Client: A lone tyrosine sits among the lysines of this site on ribosomal protein eL30 from Saccharolobus solfataricus.

The target is: MIKVSEQQVSFEGELKSLLKTGKVIFGAKRAIKYIKLSKVKMVIVASTLRGDLKQDIMHYAKLSNIPVYEYKGSGWDLGTLCGKPFMISTISIIDEGDSKILDIIKER

The starting antibody Fv is: VH: QVQLVQSGAEVKKPGASVKVSCKASGYTFTDLRMHWVRQAPGQGLEWMGYISPRRGEAKYNEKFKGKATMTSDTSASTAYMELSSLRSDDTAVYYCARSESTYFALDYWGQGTTVTVSS VL: DIVMTQSPSTLSASVGDRVTITCKASQSVLPFLAWYQQKPGKAPKLLISDATNLQSGVPSRFSGSGSGTEFTLTISSLQPDDFATYFCQQTFEYPDTFGQGTKLEIK

Computed backbone of the complex, before any changes:
């Protein structure tokens, strides 16, 4: 029997709850914009996010003390998980809604 | 297919209270927040707050805290808004409206409930 | 609170005209910008979400545009059915706020 890690199961479940009740913005360039405005609570990046965009996100998120969660799957995997017919490289969380997605990072 | 049906018009005296209902059908009631929007005669639209049927929790525009109480009954797929201590300037049409989950735009609205407060 | 300012307050136009309604937000709000149509005695109807995305069943003569803090609703060829009041709304942060409305009168 293979146990799925508690954090991996928690992320996918909380992401689905987030998408139902929370406010999210897709796209790396929009993420950078709203990170600079201090309007973002957390950012999720796919493993396939372009290196230059990832460096910018990590830089501005660090300056604003915004956590970044690195999803192990591709932008296509993240898009599928979000129920979208397109690739998603970056998700900005404006409001967590009924989800506990922000707590995943805090348990460090 | 999504439908929001509100309770009928109310005429009230100052100091009374009123409870408006909004019955939802055509979707899973607990999946989406139900908002309340008021429109005074000849005026624009004003957001009052929402109820989350999933959590049983409401969020209010500060202007309406203490005036409005928003609740829901998940077994009846019905949202409620109670207005207390009515005054003549509470005379308005009150709408319930559902927010969709991507942009939180109000994609379906009830027909509105007219509340008239007069001496 | 995010202030939404519409102009003009009232607009008179003839059938067949192209009309434009403007909405200014006190900060960036995309993708949380919507447009509504309200006819007398009726509930508002969602026309556009994310500033540019037409809702199902909305005629293609309606279009939205904008970036930054300025947004427009355009009706390319005005029809008699378009007599109404139009509202913009931001849903970026609570409290949600509406513009004050633009009443479109058809000559």
């Amino acid at each position: 029997m293979i146990k799925v890690s508690e954090q991996q199961v928690s992320f996918e479940g909380e992401l689905k709850s987030l998408l139902k009740t929370g406010k999210v913005i897709f796209g790396a360039k929009r993420a950078i914009k709203y990170i600079k405005l201090s309007k973002v609570k957390m950012v999720i990046v796919a493993s396939t996010l372009r290196g230059d965009l990832k460096q910018d996100i990590m830089h501005y998120a660090k300056l604003s003390n915004i956590p970044v969660y690195e999803y192990k799957g591709s932008g296509w995997d993240l898009g599928t998980l979000c129920g979208k017919p397109f690739m998603i490289s970056t998700i900005s969380i404006i409001d967590e809604g009924d989800s506990k997605i922000l707590d995943i990072i805090k348990e460090r | 297919q999504v439908q929001l049906v509100q309770s009928g018009a109310e005429v009230k005296k100052p100091g009374a209270s009123v409870k408006v209902s909004c019955k939802a059908s055509g979707y899973t009631f607990t999946d989406l927040r139900m908002h309340w929007v008021r429109q005074a005669p000849g005026q624009g639209l004003e957001w009052m707050g929402y109820i989350s049927p999933r959590r049983g929790e409401a969020k209010y525009n500060e202007k309406f805290k203490g005036k409005a109480t928003m609740t829901s009954d998940t077994s009846a797929s019905t949202a409620y808004m109670e207005l207390s201590s009515l005054r003549s300037d509470d005379t308005a049409v009150y709408y319930c409206a559902r927010s969709e989950s991507t942009y939180f735009a109000l994609d379906y609205w009830g027909q509105g409930t007219t509340v008239t407060v007069s001496s | 609170d995010i202030v939404m300012t519409q102009s003009p307050s009232t607009l008179s136009a003839s059938v067949g005209d192209r009309v434009t309604i403007t909405c200014k937000a006190s900060q960036s709000v995309l993708p949380f910008l919507a447009w509504y149509q309200q006819k007398p005695g009726k509930a508002p109807k969602l026309l556009i979400s994310d500033a540019t995305n037409l809702q199902s069943g909305v005629p293609s003569r309606f279009s939205g545009s904008g970036s930054g803090t300025e947004f427009t609703l355009t009706i390319s060829s005005l029809q008699p059915d378009d007599f109404a009041t139009y509202f913009c709304q931001q849903t970026f942060e609570y409290p949600d706020t509406f513009g004050q409305g633009t009443k479109l009168e058809i000559k």

Consultant: HC and LC mark the binder's heavy and light chains, each numbered sequentially. Every structure and outcome here is a computed prediction, untested by experiment.

Client: What does T to E at HC position 102 do?

Consultant: It comes out ahead in the prediction and becomes the incumbent, our best design so far. In CDR-H3, threonine only grazes target V24 and K84, whereas glutamate forms a salt bridge with K84, the likely gain at this stage.

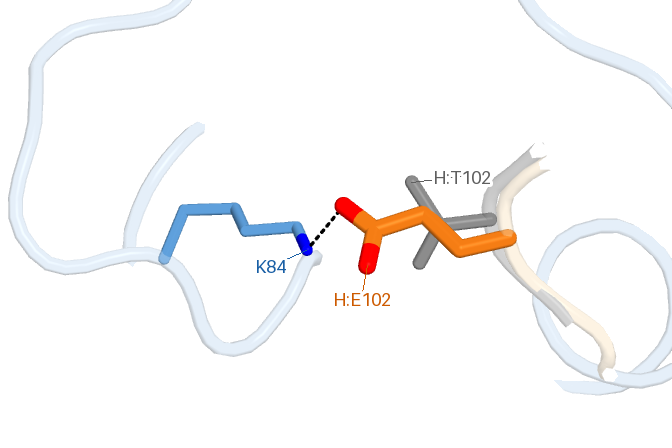
T to E at HC 102 beside target K84, with the old side chain gray, the new orange and the target blue. Here and below, any dashes link polar atoms that lie close in one sampled model; the text follows the consensus of the predictions, so the two can differ.

Client: And Y to S at HC position 103?

Consultant: That falls far behind in the prediction, with no reliable placement on the target. The tyrosine has no lasting target contact, so contacts don't explain the loss.

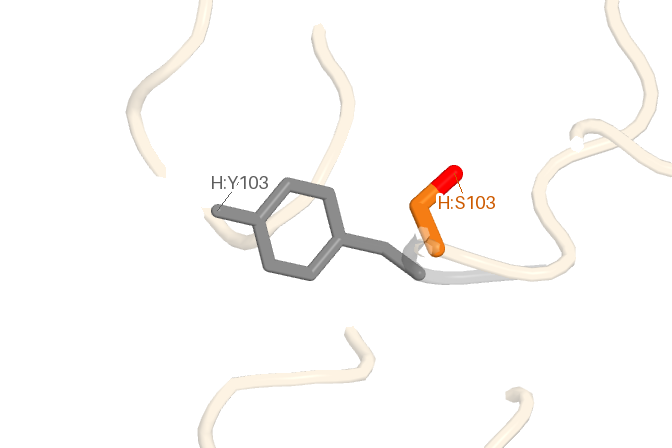
Y to S at HC 103, with no target residue near enough to draw.

Client: R to Q at HC position 33, with S to N at LC position 28?

Consultant: Predicted binding is weaker, and the pose is uncertain. The arginine pairs with target D95 and the serine rests against target Y34; disturbing either could be responsible.

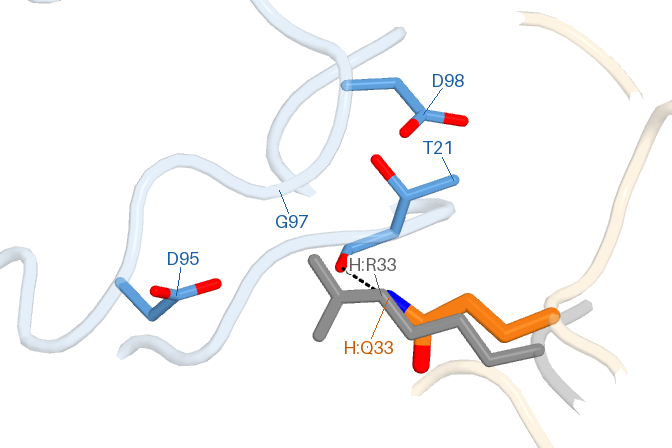
R to Q at HC 33, near target T21, D95 and D98.

Client: R to K at HC position 55, S to E at HC 101, and P to I at LC 31?

Consultant: This design lands far behind in the prediction. The original residues meet target D98, K20 and I25 respectively, but without a dependable new pose, no single replacement can be blamed.

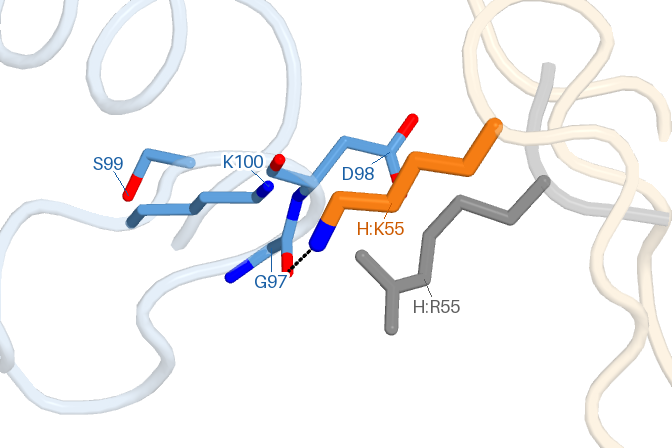
R to K at HC 55, near target D98 and K100.

Client: What about S to E at HC position 101 with R to H at HC 33?

Consultant: The pair is predicted to bind more tightly, and both join the incumbent. Glutamate keeps serine's contact with target K20 and adds a salt bridge. In CDR-H1, histidine trades arginine's bridge to target D95 for contact with T21 and a hydrogen bond to D98, while HC R55 loses its bridge to D98. Either replacement could supply the gain.

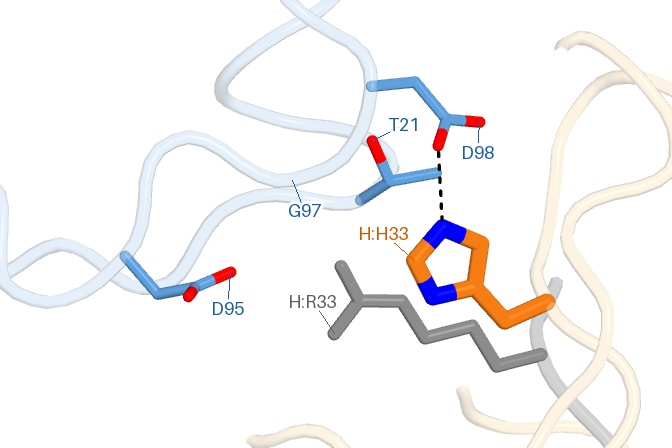
R to H at HC 33, near target T21, D95 and D98.

Client: Y to S at HC position 103, F to Q at HC 104, and P to I at LC 31?

Consultant: Together they come out ahead in the prediction and are carried forward. Like phenylalanine, glutamine lies against target T21, G22 and K23, but its amide also hydrogen-bonds to the backbone of K20 and G22, a plausible benefit. Isoleucine keeps proline's contact with target I25, and HC 103 still has no steady partner. Elsewhere, HC E102 gains a backbone bond to target L19, while CDR-L1 loses hydrogen bonds to target Y34 and K39. The serine that fails alone is tolerated in this company.

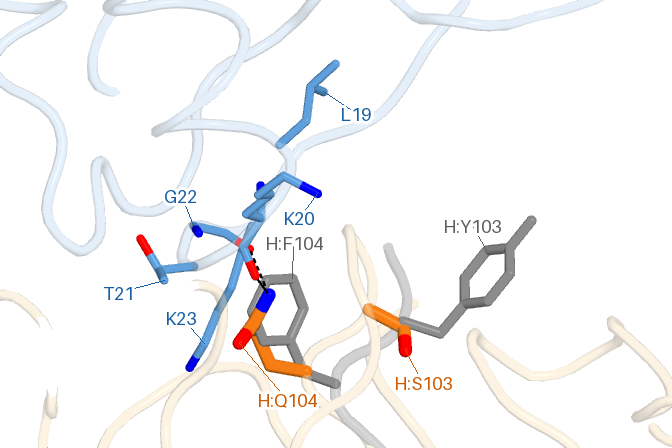
F to Q at HC 104 and Y to S at HC 103, with target L19 through K23.

Client: T to D at LC position 91, with D to T at LC 96?

Consultant: Binding is predicted to be much weaker, with no trustworthy pose. In CDR-L3, the backbone of T91 bonds to target K23, which D96 just brushes. Moving the negative charge may upset this loop, though the replacements can't be separated.

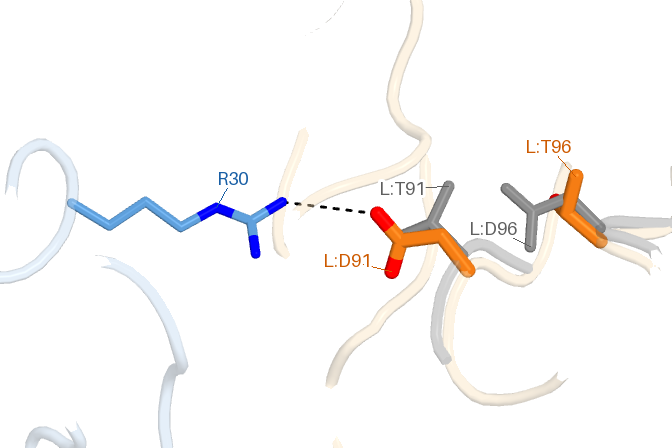
T to D at LC 91 and D to T at LC 96, with target R30 and the old binder overlaid on the new pose.

Client: R to K at HC position 55, with E to M at HC 100?

Consultant: The prediction puts this ahead, making it the incumbent. Lysine sits against target D98 as arginine does, and methionine, like glutamate, only skims target K20. HC E102 gains packing against target L19, but the contacts explain little.

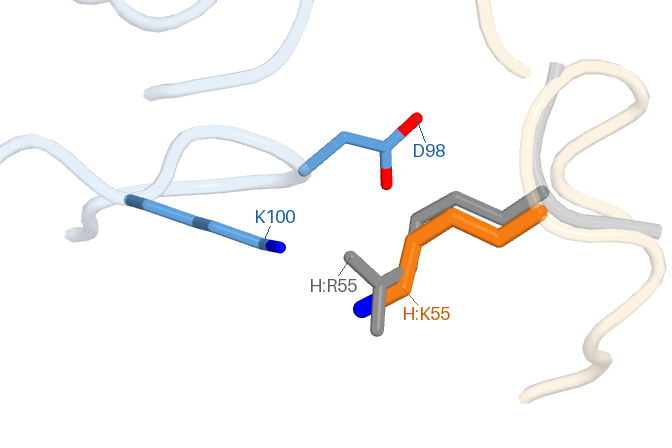
R to K at HC 55, beside target D98 and K100.

Client: In the HC, M to L at position 100, E to A at 101, and Q to N at 104?

Consultant: They come out behind in the prediction. Leucine has no stable contact, and alanine gives up the salt bridge to target K20. Asparagine, one carbon shorter than glutamine, keeps target K23 but loses the backbone bonds to K20 and G22. Lost charge and reach may both matter.

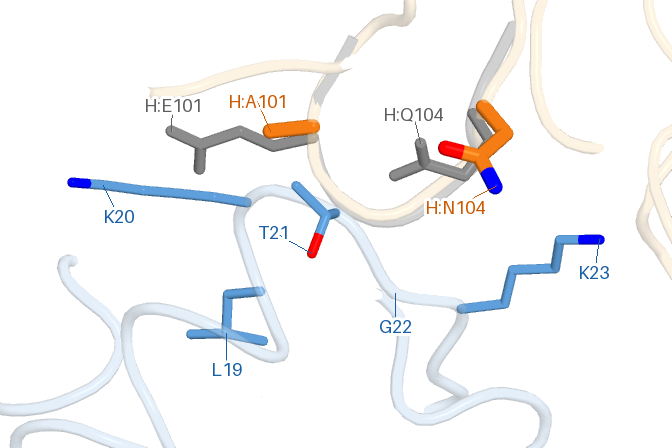
Q to N at HC 104 and E to A at HC 101, with target L19 through K23.

Client: Also in the HC, L to Y at position 32, E to T at 102, and Q to H at 104?

Consultant: The prediction is about level, so the incumbent stays. Tyrosine meets target K20 as leucine does. Threonine loses target K84 and F26 but bonds backbone to backbone with L19 and V24. Histidine bonds to the backbone of target T21 and G22, perhaps standing in for glutamine.

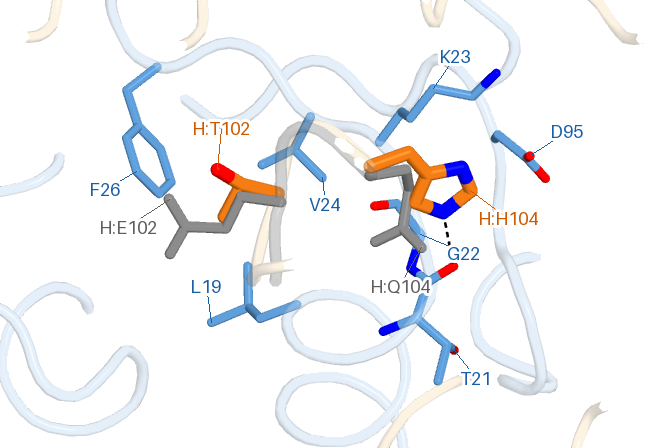
E to T at HC 102 and Q to H at HC 104, near target L19, T21, G22 and V24.

Client: E to G at HC position 102 alone?

Consultant: Predicted binding is essentially unchanged, and glutamate stays. Glycine sheds the packing and the bridge to target K84 but retains the backbone bond to L19, suggesting that the side chain is dispensable in this incumbent.

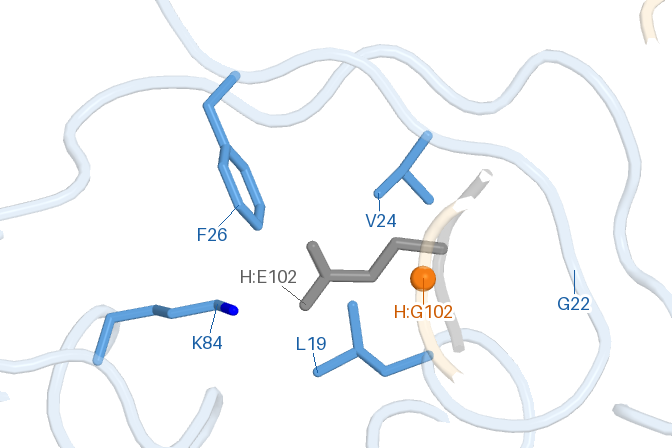
E to G at HC 102, near target L19, V24, F26 and K84.

Client: L to H at HC position 32?

Consultant: It roughly ties in the prediction and isn't kept. Leucine's contact with target K20 disappears, so it probably contributes little.

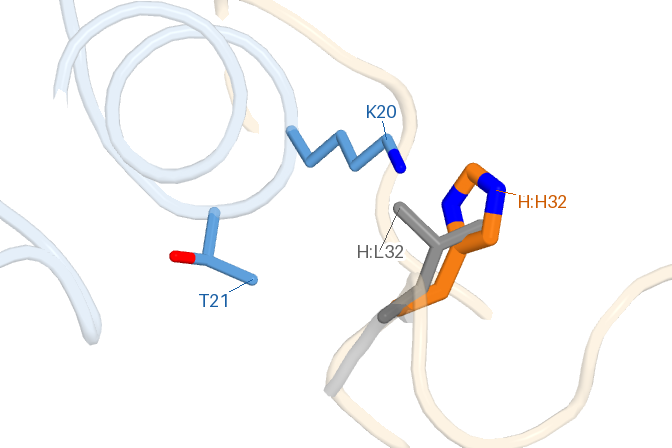
L to H at HC 32, near target K20 and T21.

Client: H to R at HC position 33, with L to F at LC 30?

Consultant: This is predicted to bind far more weakly, and no pose is convincing. Leucine nestles among target I25, Y34, K39 and I94, where a phenyl ring may be too bulky. The histidine that bonds to target D98 also goes, so the cause stays open.

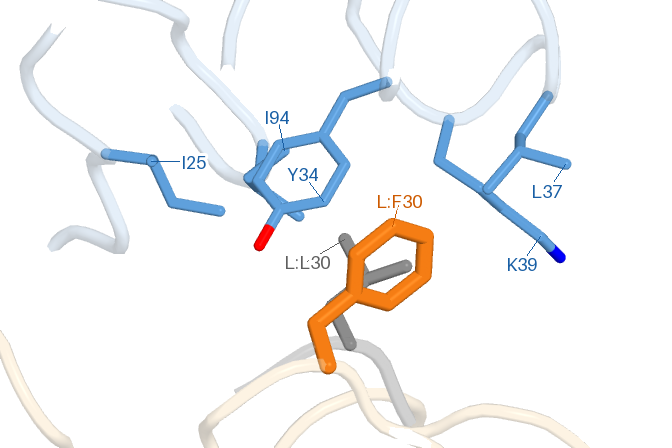
L to F at LC 30, among target I25, Y34, L37, K39 and I94.

Client: S to G at HC position 99, with Q to R at LC 55?

Consultant: This design moves ahead in the prediction and becomes the incumbent. Neither position steadily touches the target before or after, and HC Q104 even loses its hold on target G22. The contacts leave the gain unexplained.

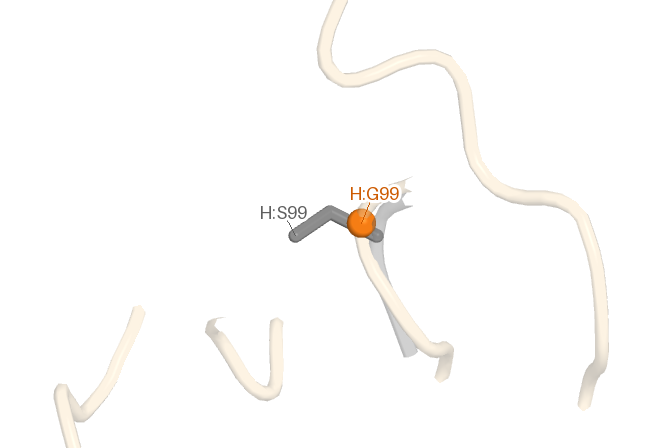
S to G at HC 99, with no target residue near enough to draw.

Client: H to K at HC position 33, I to L at LC 31, and T to Q at LC 91?

Consultant: Weaker binding is predicted. Lysine keeps target T21 but loses D98, leucine shifts from target I25 to R30 and Y34, and glutamine preserves the backbone bond to target K23. HC Q104 also loses its bond to target K20, and new hydrogen bonds elsewhere apparently don't compensate.

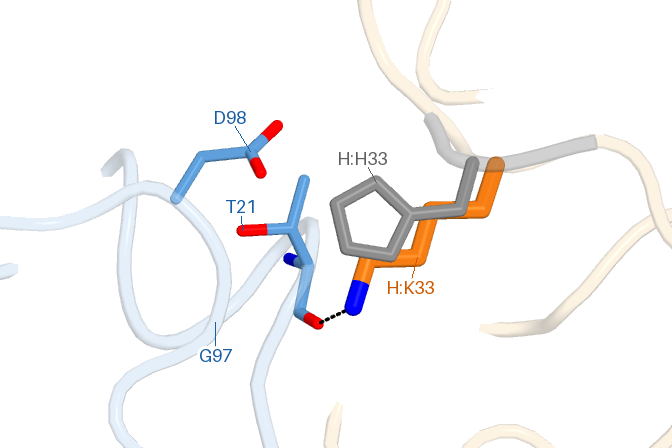
H to K at HC 33, near target T21, G97 and D98.

Client: M to Y at HC position 100, with Q to T at HC 104?

Consultant: It comes out behind the incumbent in the prediction. Tyrosine loses methionine's faint touch on target K20. Threonine keeps target K23 but misses T21 and the K20 backbone, perhaps for lack of length. The salt bridge from HC D31 to K20 goes too.

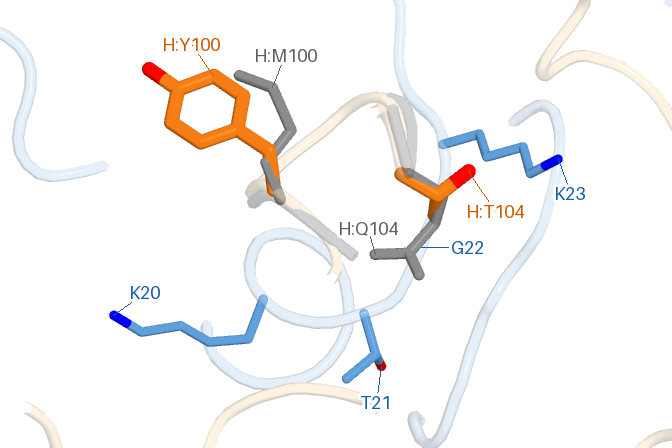
Q to T at HC 104 and M to Y at HC 100, with target K20 through K23.

Client: Which design is best overall?

Consultant: The incumbent with HC H33, K55, G99, M100, E101, E102, S103 and Q104, plus LC I31 and R55. It comes out far ahead of the start in the prediction, with a confidently modelled interface.

Its sequence is: VH: QVQLVQSGAEVKKPGASVKVSCKASGYTFTDLHMHWVRQAPGQGLEWMGYISPRKGEAKYNEKFKGKATMTSDTSASTAYMELSSLRSDDTAVYYCARGMEESQALDYWGQGTTVTVSS VL: DIVMTQSPSTLSASVGDRVTITCKASQSVLIFLAWYQQKPGKAPKLLISDATNLRSGVPSRFSGSGSGTEFTLTISSLQPDDFATYFCQQTFEYPDTFGQGTKLEIK

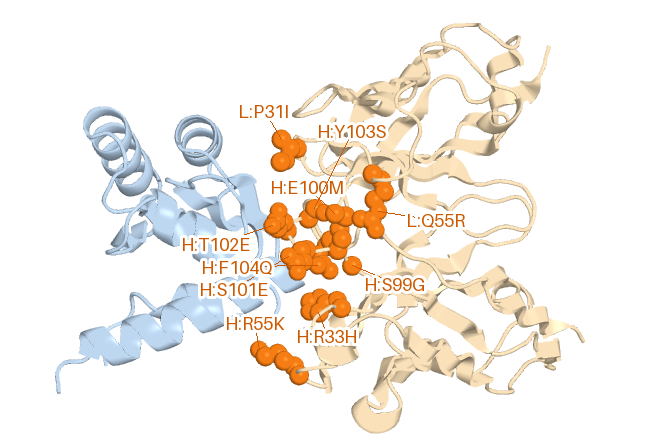
The final complex, with the target pale blue, the binder pale orange and side chains that differ from the start as orange spheres.

Client: So what does this target want from a binder?

Consultant: The predictions favor acidic side chains at HC 31 and 101 around target K20, and histidine at HC 33, joining HC S52 and K55 at target D98. They favor a polar residue at HC 104 long enough to reach the target's backbone, glutamine or perhaps histidine. At HC 102, backbone pairing with target L19 seems to matter more than the side chain once it forms. LC L30, I31, F32 and F92 supply hydrophobic cover over target I25 and I94, while LC T91 and Y94 hold target K23.

The predictions argue against shortening HC 104, enlarging LC 30, or moving the acid from LC 96 to 91, though each warning comes from combined replacements. Context matters too: serine at HC 103 is best avoided on its own, yet belongs to the best design.